Designing a nanobody against a bacterial DUF503 protein

The target is a bacterial protein containing a DUF503 domain.

Target sequence: MKLGTLRIVLQIPQSRSLKTKRQVVKSLKDKLKNRFNISVAEVDDNDLWQRATLGVAIVANEQVFIDQVLESVENYIASNPEVIIVDCEKAFY

Starting nanobody: QVQLVESGGGLVQVGGSLRLSCVVSGSVSNIESMGWYRQAPGKRREMVADIFSEDDAIYAGSVKGRFTISRDNAKKTSYLQMNNVKPEDTGVYYCRLLSRRAYWGQGTQVTVSS

Structure prediction before any mutation:
């Protein structure tokens, strides 16, 4: 059993309120959960209007598969025009 | 056992078009995505396009508007339509399937000549 995590810090430059930020983040989380078999949550910067930190976790039998899923998650987030990835940290356990 | 077979690679002139195909054989339980990656000599493999459903695909910025990924679930096939190709599109193109495991094809060479 292997565990992988991805910590992603996002800038949301068009957001002008916590409400707008939360709508963007919720939409992104819902899309990720629909496309990938992962756990995702906002884990830091909850009160910031233009910044969000997402945590992603996945459990599988092989680290190579986990790595490929997390790469795809990062690519999916990077393709979203409403966010900019400013930091990304991957870990395996 | 699952195998991915790419076809359609070859030589193409700058500004031309090429269509790659990837056929999946074997039993696959739950497809998360099918994708195309490429690797030029001396460079890292990079995502070109990835498709999650007929209406949900993403593209690398360098190919957006020129390349189109599609899939035919009945034929278990992914397609990459490459239009208006540029010299920087030269490389080995790999099909990838994400299911419960990551599966890769052996790759097909695309060479863009002027």
């Amino acid at each position: 059993m292997k565990l992988g995590t991805l910590r992603i810090v996002l800038q949301i430059p068009q957001s002008r309120s916590l409400k707008t930020k939360r709508q963007v983040v919720k939409s992104l989380k819902d899309k990720l959960k629909n496309r990938f078999n992962i756990s995702v949550a906002e884990v830091d910067d909850n009160d910031l209007w233009q910044r969000a930190t997402l945590g992603v976790a996945i459990v599988a039998n092989e680290q190579v598969f986990i790595d490929q899923v997390l790469e795809s998650v990062e690519n999916y987030i990077a393709s979203n025009p409403e966010v900019i990835i400013v930091d990304c940290e991957k870990a395996f356990y | 056992q699952v195998q991915l077979v790419e076809s359609g690679g070859g030589l193409v002139q700058v500004g031309g078009s090429l269509r790659l195909s990837c056929v999946v054989s074997g039993s696959v339980s739950n497809i998360e995505s099918m994708g195309w990656y490429r690797q030029a000599p001396g460079k890292r493999r990079e995502m070109v396009a990835d498709i999650f459903s007929e209406d949900d695909a993403i593209y690398a910025g360098s190919v957006k508007g020129r390349f189109t990924i599609s899939r035919d679930n009945a034929k278990k096939t992914s397609y990459l339509q490459m239009n208006n190709v540029k010299p920087e599109d030269t490389g080995v193109y790999y099909c990838r399937l994400l299911s419960r495991r990551a599966y890769w094809g052996q790759g097909t060479q695309v060479t863009v000549s002027s």

The site is mostly helical, comprising target R35, F65, Q68, V69, E71, S72, N75, Y76 and S79, plus F36 in a loop. Residues are numbered sequentially along each chain, without an antibody numbering scheme. All structures and outcomes here are computed, and none has been tested by experiment. Each mutant is compared with the parent sequence, the best design so far. The first parent is the starting nanobody, which has no reliable predicted placement on the target.

1. How would D50N in CDR2, together with A102S in CDR3, change the interaction with the target? It is predicted to weaken it. The edits remove a negative charge and add a hydroxyl. Neither design docks convincingly, so contacts cannot explain the decline, and both edits are dropped.

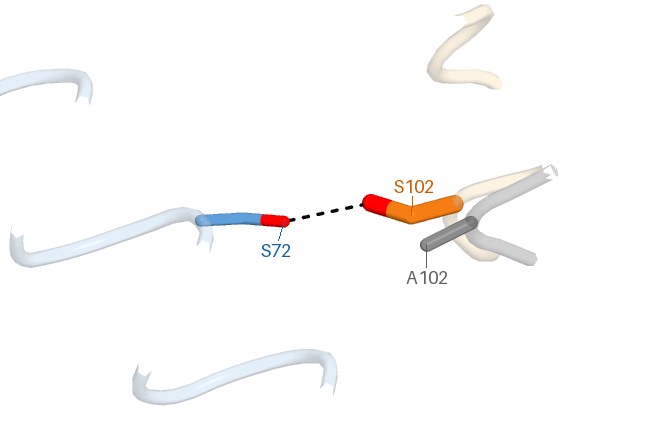
Binder edit A102S near target S72, with the old binder overlaid on the new pose, the old side chain gray, the new one orange and target residues blue. Throughout, dashed lines are the polar contacts of just the one model drawn; the discussion ignores those that don't recur across predictions.

2. Which is expected to bind more tightly, the E54D mutant or the parent sequence? The mutant is. A credible pose now appears, in which D54 of CDR2 forms a salt bridge with target R35. The charge is unchanged, so the shorter side chain may simply fit better here. E54D is carried forward.

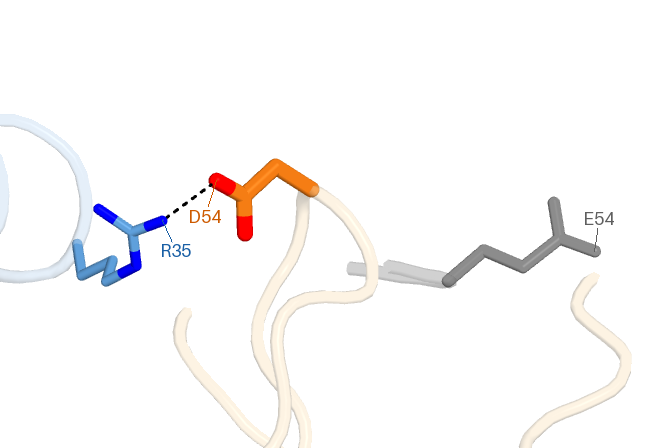
Binder edit E54D beside target R35, with the old binder overlaid on the new pose.

3. Is the R96Y mutant predicted to be the better binder? No, it is predicted to be far worse. R96 in CDR3 hydrogen-bonds to target S72, whereas with tyrosine the nanobody has no dependable pose. A rigid ring probably cannot reproduce arginine's flexible reach and hydrogen-bond donors. R96 stays.

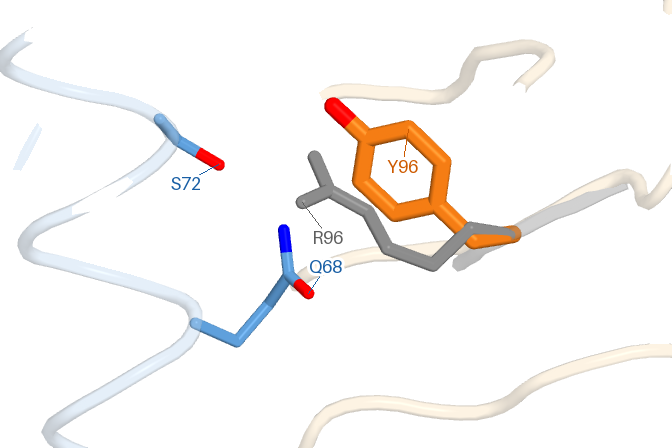
Binder edit R96Y with target Q68 and S72.

4. Would one expect the L98S and A102H mutant to bind less well than the parent sequence? Yes, much weaker binding is expected. In CDR3, L98 rests against target F65 and V69, and A102 against Q68. The mutant cannot be placed reliably. Serine may give up hydrophobic contact and histidine may crowd Q68, but their effects cannot be separated.

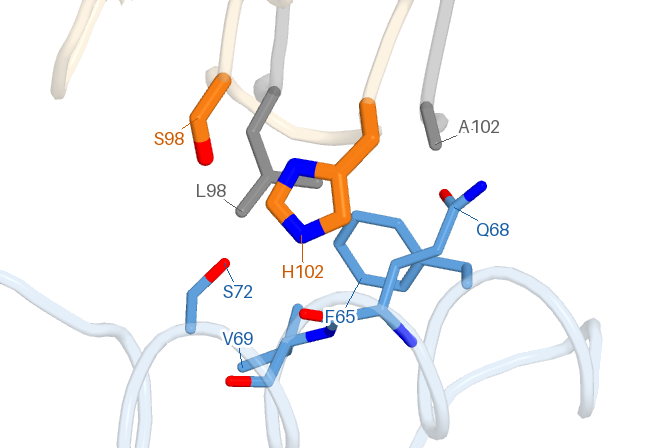
Binder edits L98S and A102H with target F65, Q68, V69 and S72.

5. If the I58N and S99L mutant were made, would it lose its grip on the target? Yes, its predicted grip loosens greatly. I58 in CDR2 lies against target N75, Y76 and S79, while S99 in CDR3 only grazes F65. No convincing pose survives. Making the well-packed isoleucine polar is a plausible cause, though the bulkier L99 could contribute.

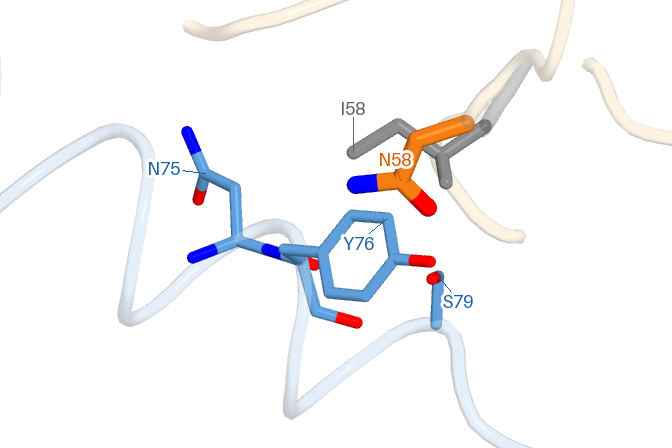
Binder edit I58N near target N75, Y76 and S79, with the mutant overlaid on the earlier pose.

6. How would E32I and M34I, both in CDR1, change the interaction? They are predicted to strengthen it greatly. E32 only brushes target R35, F36, N37, F65 and V69, whereas I32 settles against F36. A hydrocarbon side chain plausibly suits that ring better than a carboxylate. Position 34 makes no lasting target contact either way, but could help indirectly. Both edits join the parent sequence.

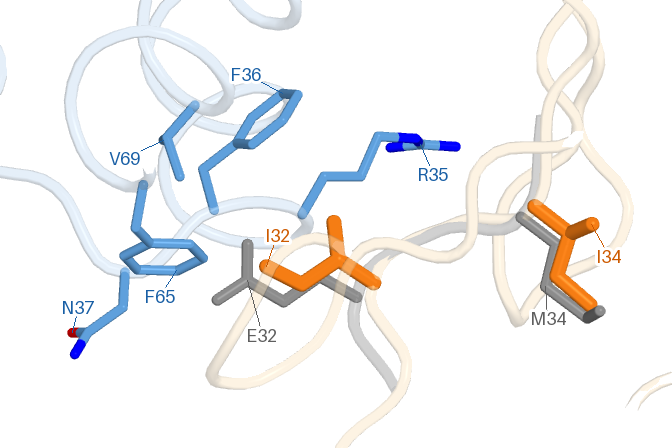
Binder edits E32I and M34I with target R35, F36, N37, F65 and V69.

7. Between the D55G and D56E mutant and the parent sequence, which is predicted to bind more tightly? The mutant is. In CDR2, D56 leans on target R35 and forms a salt bridge with it. The longer E56 keeps the bridge while touching and hydrogen-bonding to Y76. Position 55 has no steady target contact before or after, though glycine may relax the loop. Either edit could be responsible, and both are kept.

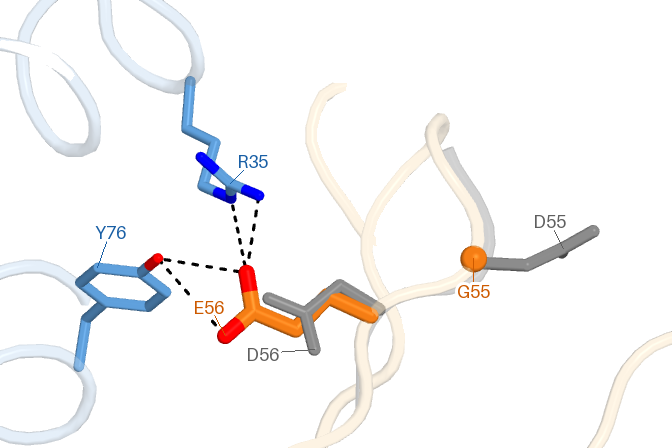
Binder edits D55G and D56E with target R35 and Y76.

8. Is L98Y predicted to make a better binder? No, a far worse one. Tyrosine keeps leucine's contacts with target F65 and V69 and adds F36, while binder R101 comes to rest on F65. However, binder I32 loses F36, binder A102 loses Q68, and binder R96 loses its hydrogen bond to Q68. The larger ring seems to gain contact by displacing its neighbors, so L98 stays.

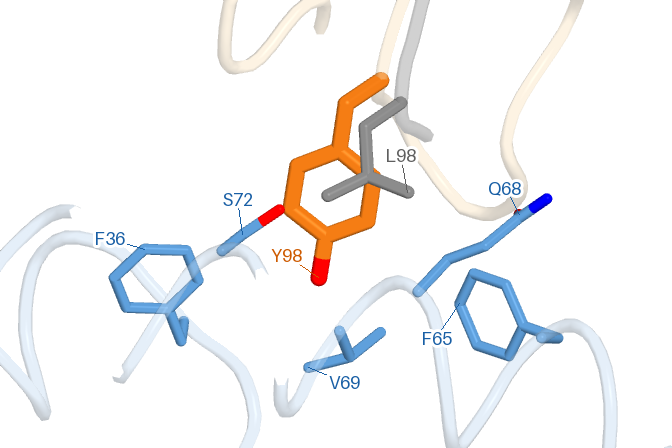
Binder edit L98Y with target F36, F65, Q68, V69 and S72.

9. Should one anticipate weaker binding from E56N combined with L98S? Yes, much weaker binding is predicted, and the pose becomes uncertain. Neutral asparagine cannot keep E56's salt bridge to target R35, and serine offers little to F65 and V69. Both mutants containing L98S so far have fared badly, which casts suspicion on it without isolating it.

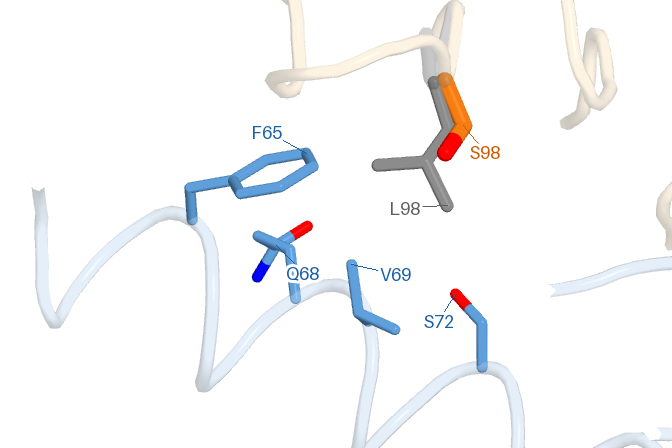
Binder edit L98S near target F65, Q68, V69 and S72, with the mutant overlaid on the earlier pose.

10. Would a mutant with E56D and R100E lose its grip? No, its predicted grip stays about the same. D56 lies along target R35 and keeps the salt bridge, but gives up the contacts with Y76. Position 100 in CDR3 just skims F65 with either charge. Both changes may be minor, or they may offset each other. The parent sequence stands.

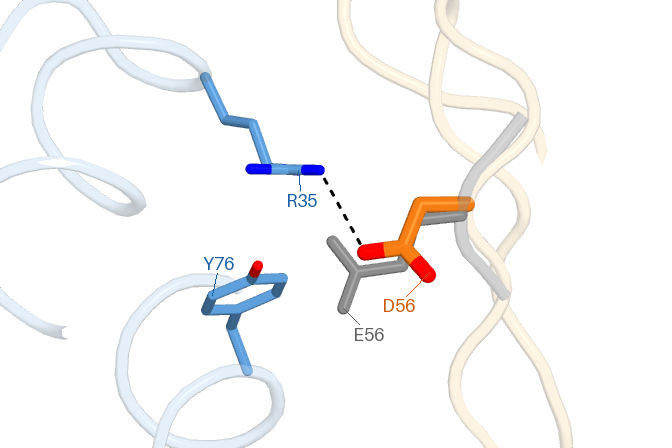
Binder edit E56D with target R35 and Y76.

11. What would R96Q and S99R do to the interaction? They are predicted to weaken it severely, leaving no trustworthy pose. R96 hydrogen-bonds to target Q68 and S72, and the shorter, neutral glutamine may be unable to span them. The new arginine at 99, where serine hardly meets F65, does not rescue the design and may itself interfere.

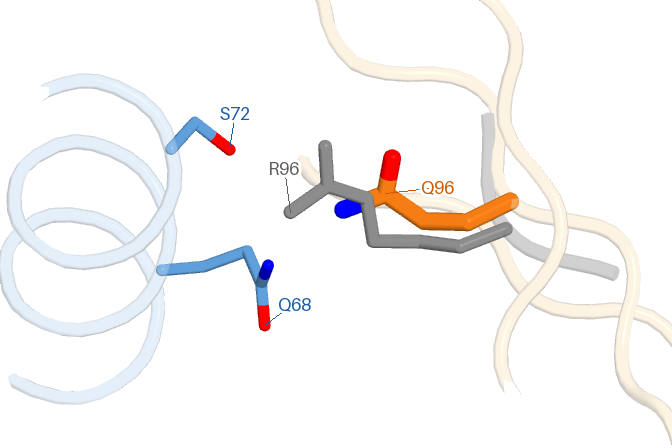
Binder edit R96Q with target Q68 and S72.

12. Does the D54N mutant or the parent sequence bind more tightly in the prediction? Neither does; they look equivalent. The salt bridge to target R35 dwindles to a faint touch, so it appears dispensable here, perhaps because binder E56 also pairs with R35. Asparagine is about the size of aspartate, suggesting that length matters more than charge at 54. D54 is retained.

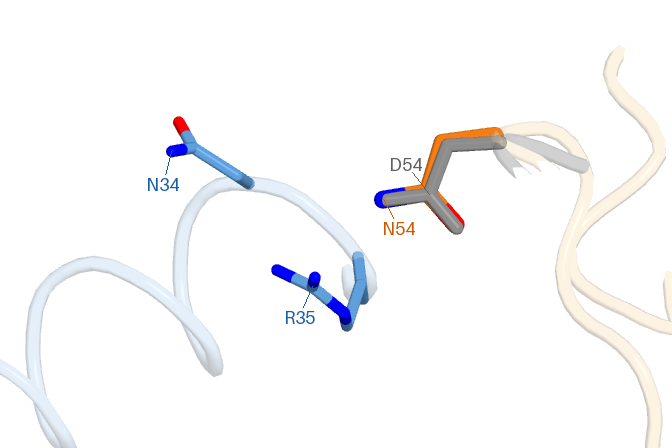
Binder edit D54N with target N34 and R35.

13. Is the I32F and R96Y mutant predicted to improve on the parent sequence? No, it is predicted to be much worse and docks unreliably. The edits put rings in place of I32, which sits against target F36, and R96, which bonds to Q68 and S72. R96Y was already very damaging alone, so this says little about phenylalanine at 32.

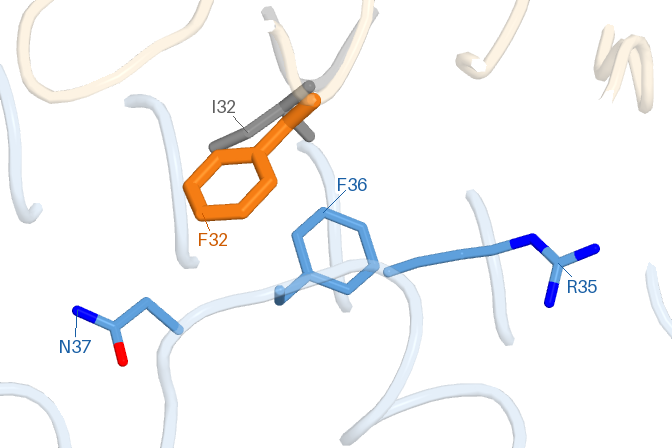
Binder edit I32F with target R35, F36 and N37.

14. Would one expect E56D with R100D to bind less well? No, comparable binding is expected. D56 lies against target R35 with the salt bridge intact and this time hydrogen-bonds to Y76, though without E56's packing on the ring. D100, like R100, scarcely reaches F65. Either acid seems workable at 56, and the parent sequence is unchanged.

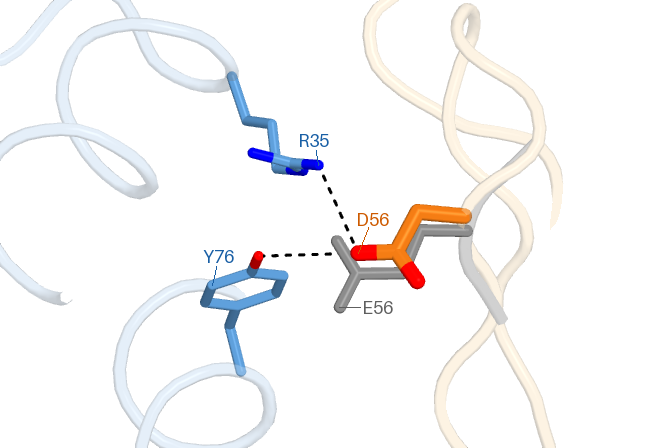
Binder edit E56D beside target R35 and Y76.

15. If I58T and R100W were introduced, would the nanobody's grip loosen? Yes, it is predicted to loosen. T58 still meets target Y76 and S79 but loses N75, while W100, despite its size, only grazes F65 as arginine does. The smaller, more polar threonine probably covers the helix less well, though tryptophan may share the blame. Neither edit is kept.

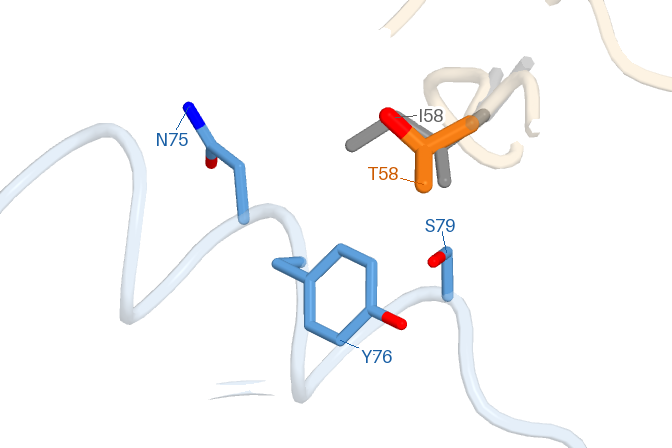
Binder edit I58T with target N75, Y76 and S79.

16. How would R96F and L98D alter the interaction? They are predicted to weaken it sharply, and no reliable pose remains. Phenylalanine cannot supply R96's hydrogen bonds to target Q68 and S72. Aspartate brings a charge to the spot where L98 meets the nonpolar F65 and V69. Either mismatch might be enough.

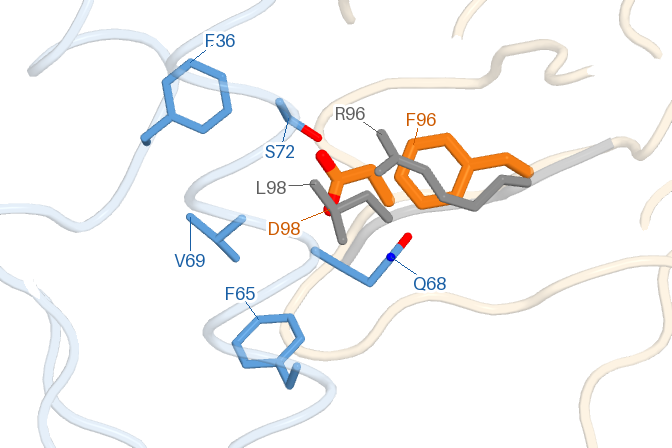
Binder edits R96F and L98D near target F36, F65, Q68, V69 and S72, with the mutant overlaid on the earlier pose.

17. Which should bind more tightly, the I58S and L98V mutant or the parent sequence? The parent is predicted to, by a wide margin, and the mutant finds no clear placement. Serine shrinks the side chain facing target N75, Y76 and S79. Valine remains hydrophobic but may be too short for F65 and V69. Both patches probably lose packing, in unknown shares.

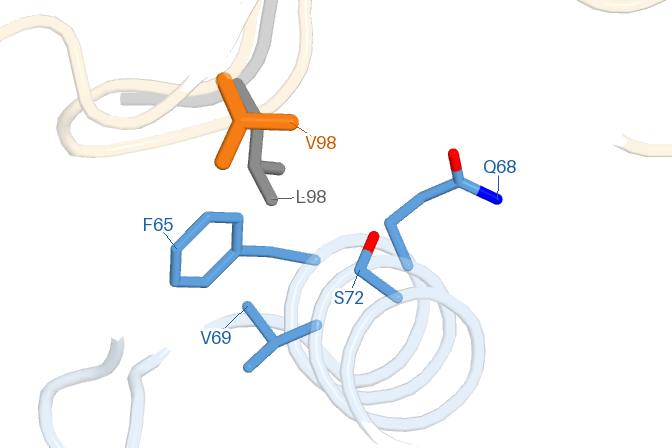
Binder edit L98V near target F65, Q68, V69 and S72, with the mutant overlaid on the earlier pose.

18. Is the S99A and R100E mutant predicted to be the better binder? Yes, it is predicted to be better. Both CDR3 positions only brush target F65 before and after, so the contacts do not explain the gain. Loop shape or overall charge might. R100E brought no net change when paired with E56D, but that does not establish S99A as the cause. Both edits are kept.

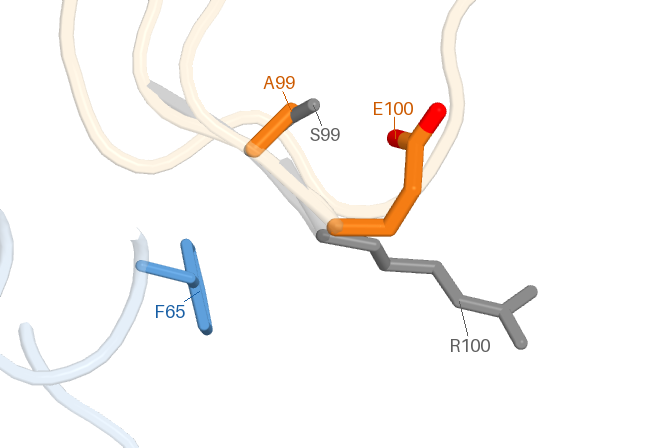
Binder edits S99A and R100E with target F65.

The best design overall carries E32I, M34I, E54D, D55G, D56E, S99A and R100E. It is predicted to bind far better than the starting nanobody, with a confidently modelled interface.

Final nanobody: QVQLVESGGGLVQVGGSLRLSCVVSGSVSNIISIGWYRQAPGKRREMVADIFSDGEAIYAGSVKGRFTISRDNAKKTSYLQMNNVKPEDTGVYYCRLLAERAYWGQGTQVTVSS

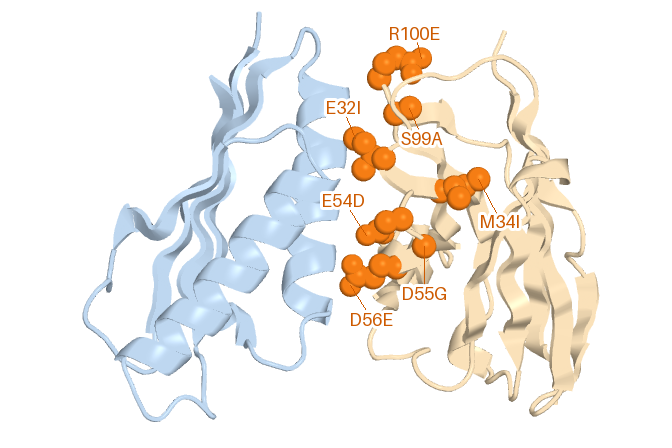
The whole final complex, with the target pale blue, the binder pale orange and side chains that differ from the start shown as orange spheres.

For this target, the predictions favor medium-sized hydrophobic side chains at several binder positions: I32 against target F36, I58 against N75, Y76 and S79, and L98 against F65 and V69. They also favor binder R96, which hydrogen-bonds to target Q68 and S72. Near target R35 they favor an acid at binder 56 and a short side chain at 54, where aspartate and asparagine perform similarly.

Other binder residues complete the modelled interface. F52 lies against target R35, F36 and Y76, framework M47 against N75, and A102 and framework W104 against Q68. Of these, only A102 was varied, and never alone. Binder 99 and 100 sit at the edge, where the favored pair is alanine and glutamate.

The predictions argue most directly against tyrosine at binder 96 or 98. With less certainty, because the edits came in pairs, they also discourage other replacements of R96 and smaller or polar residues at 58 and 98.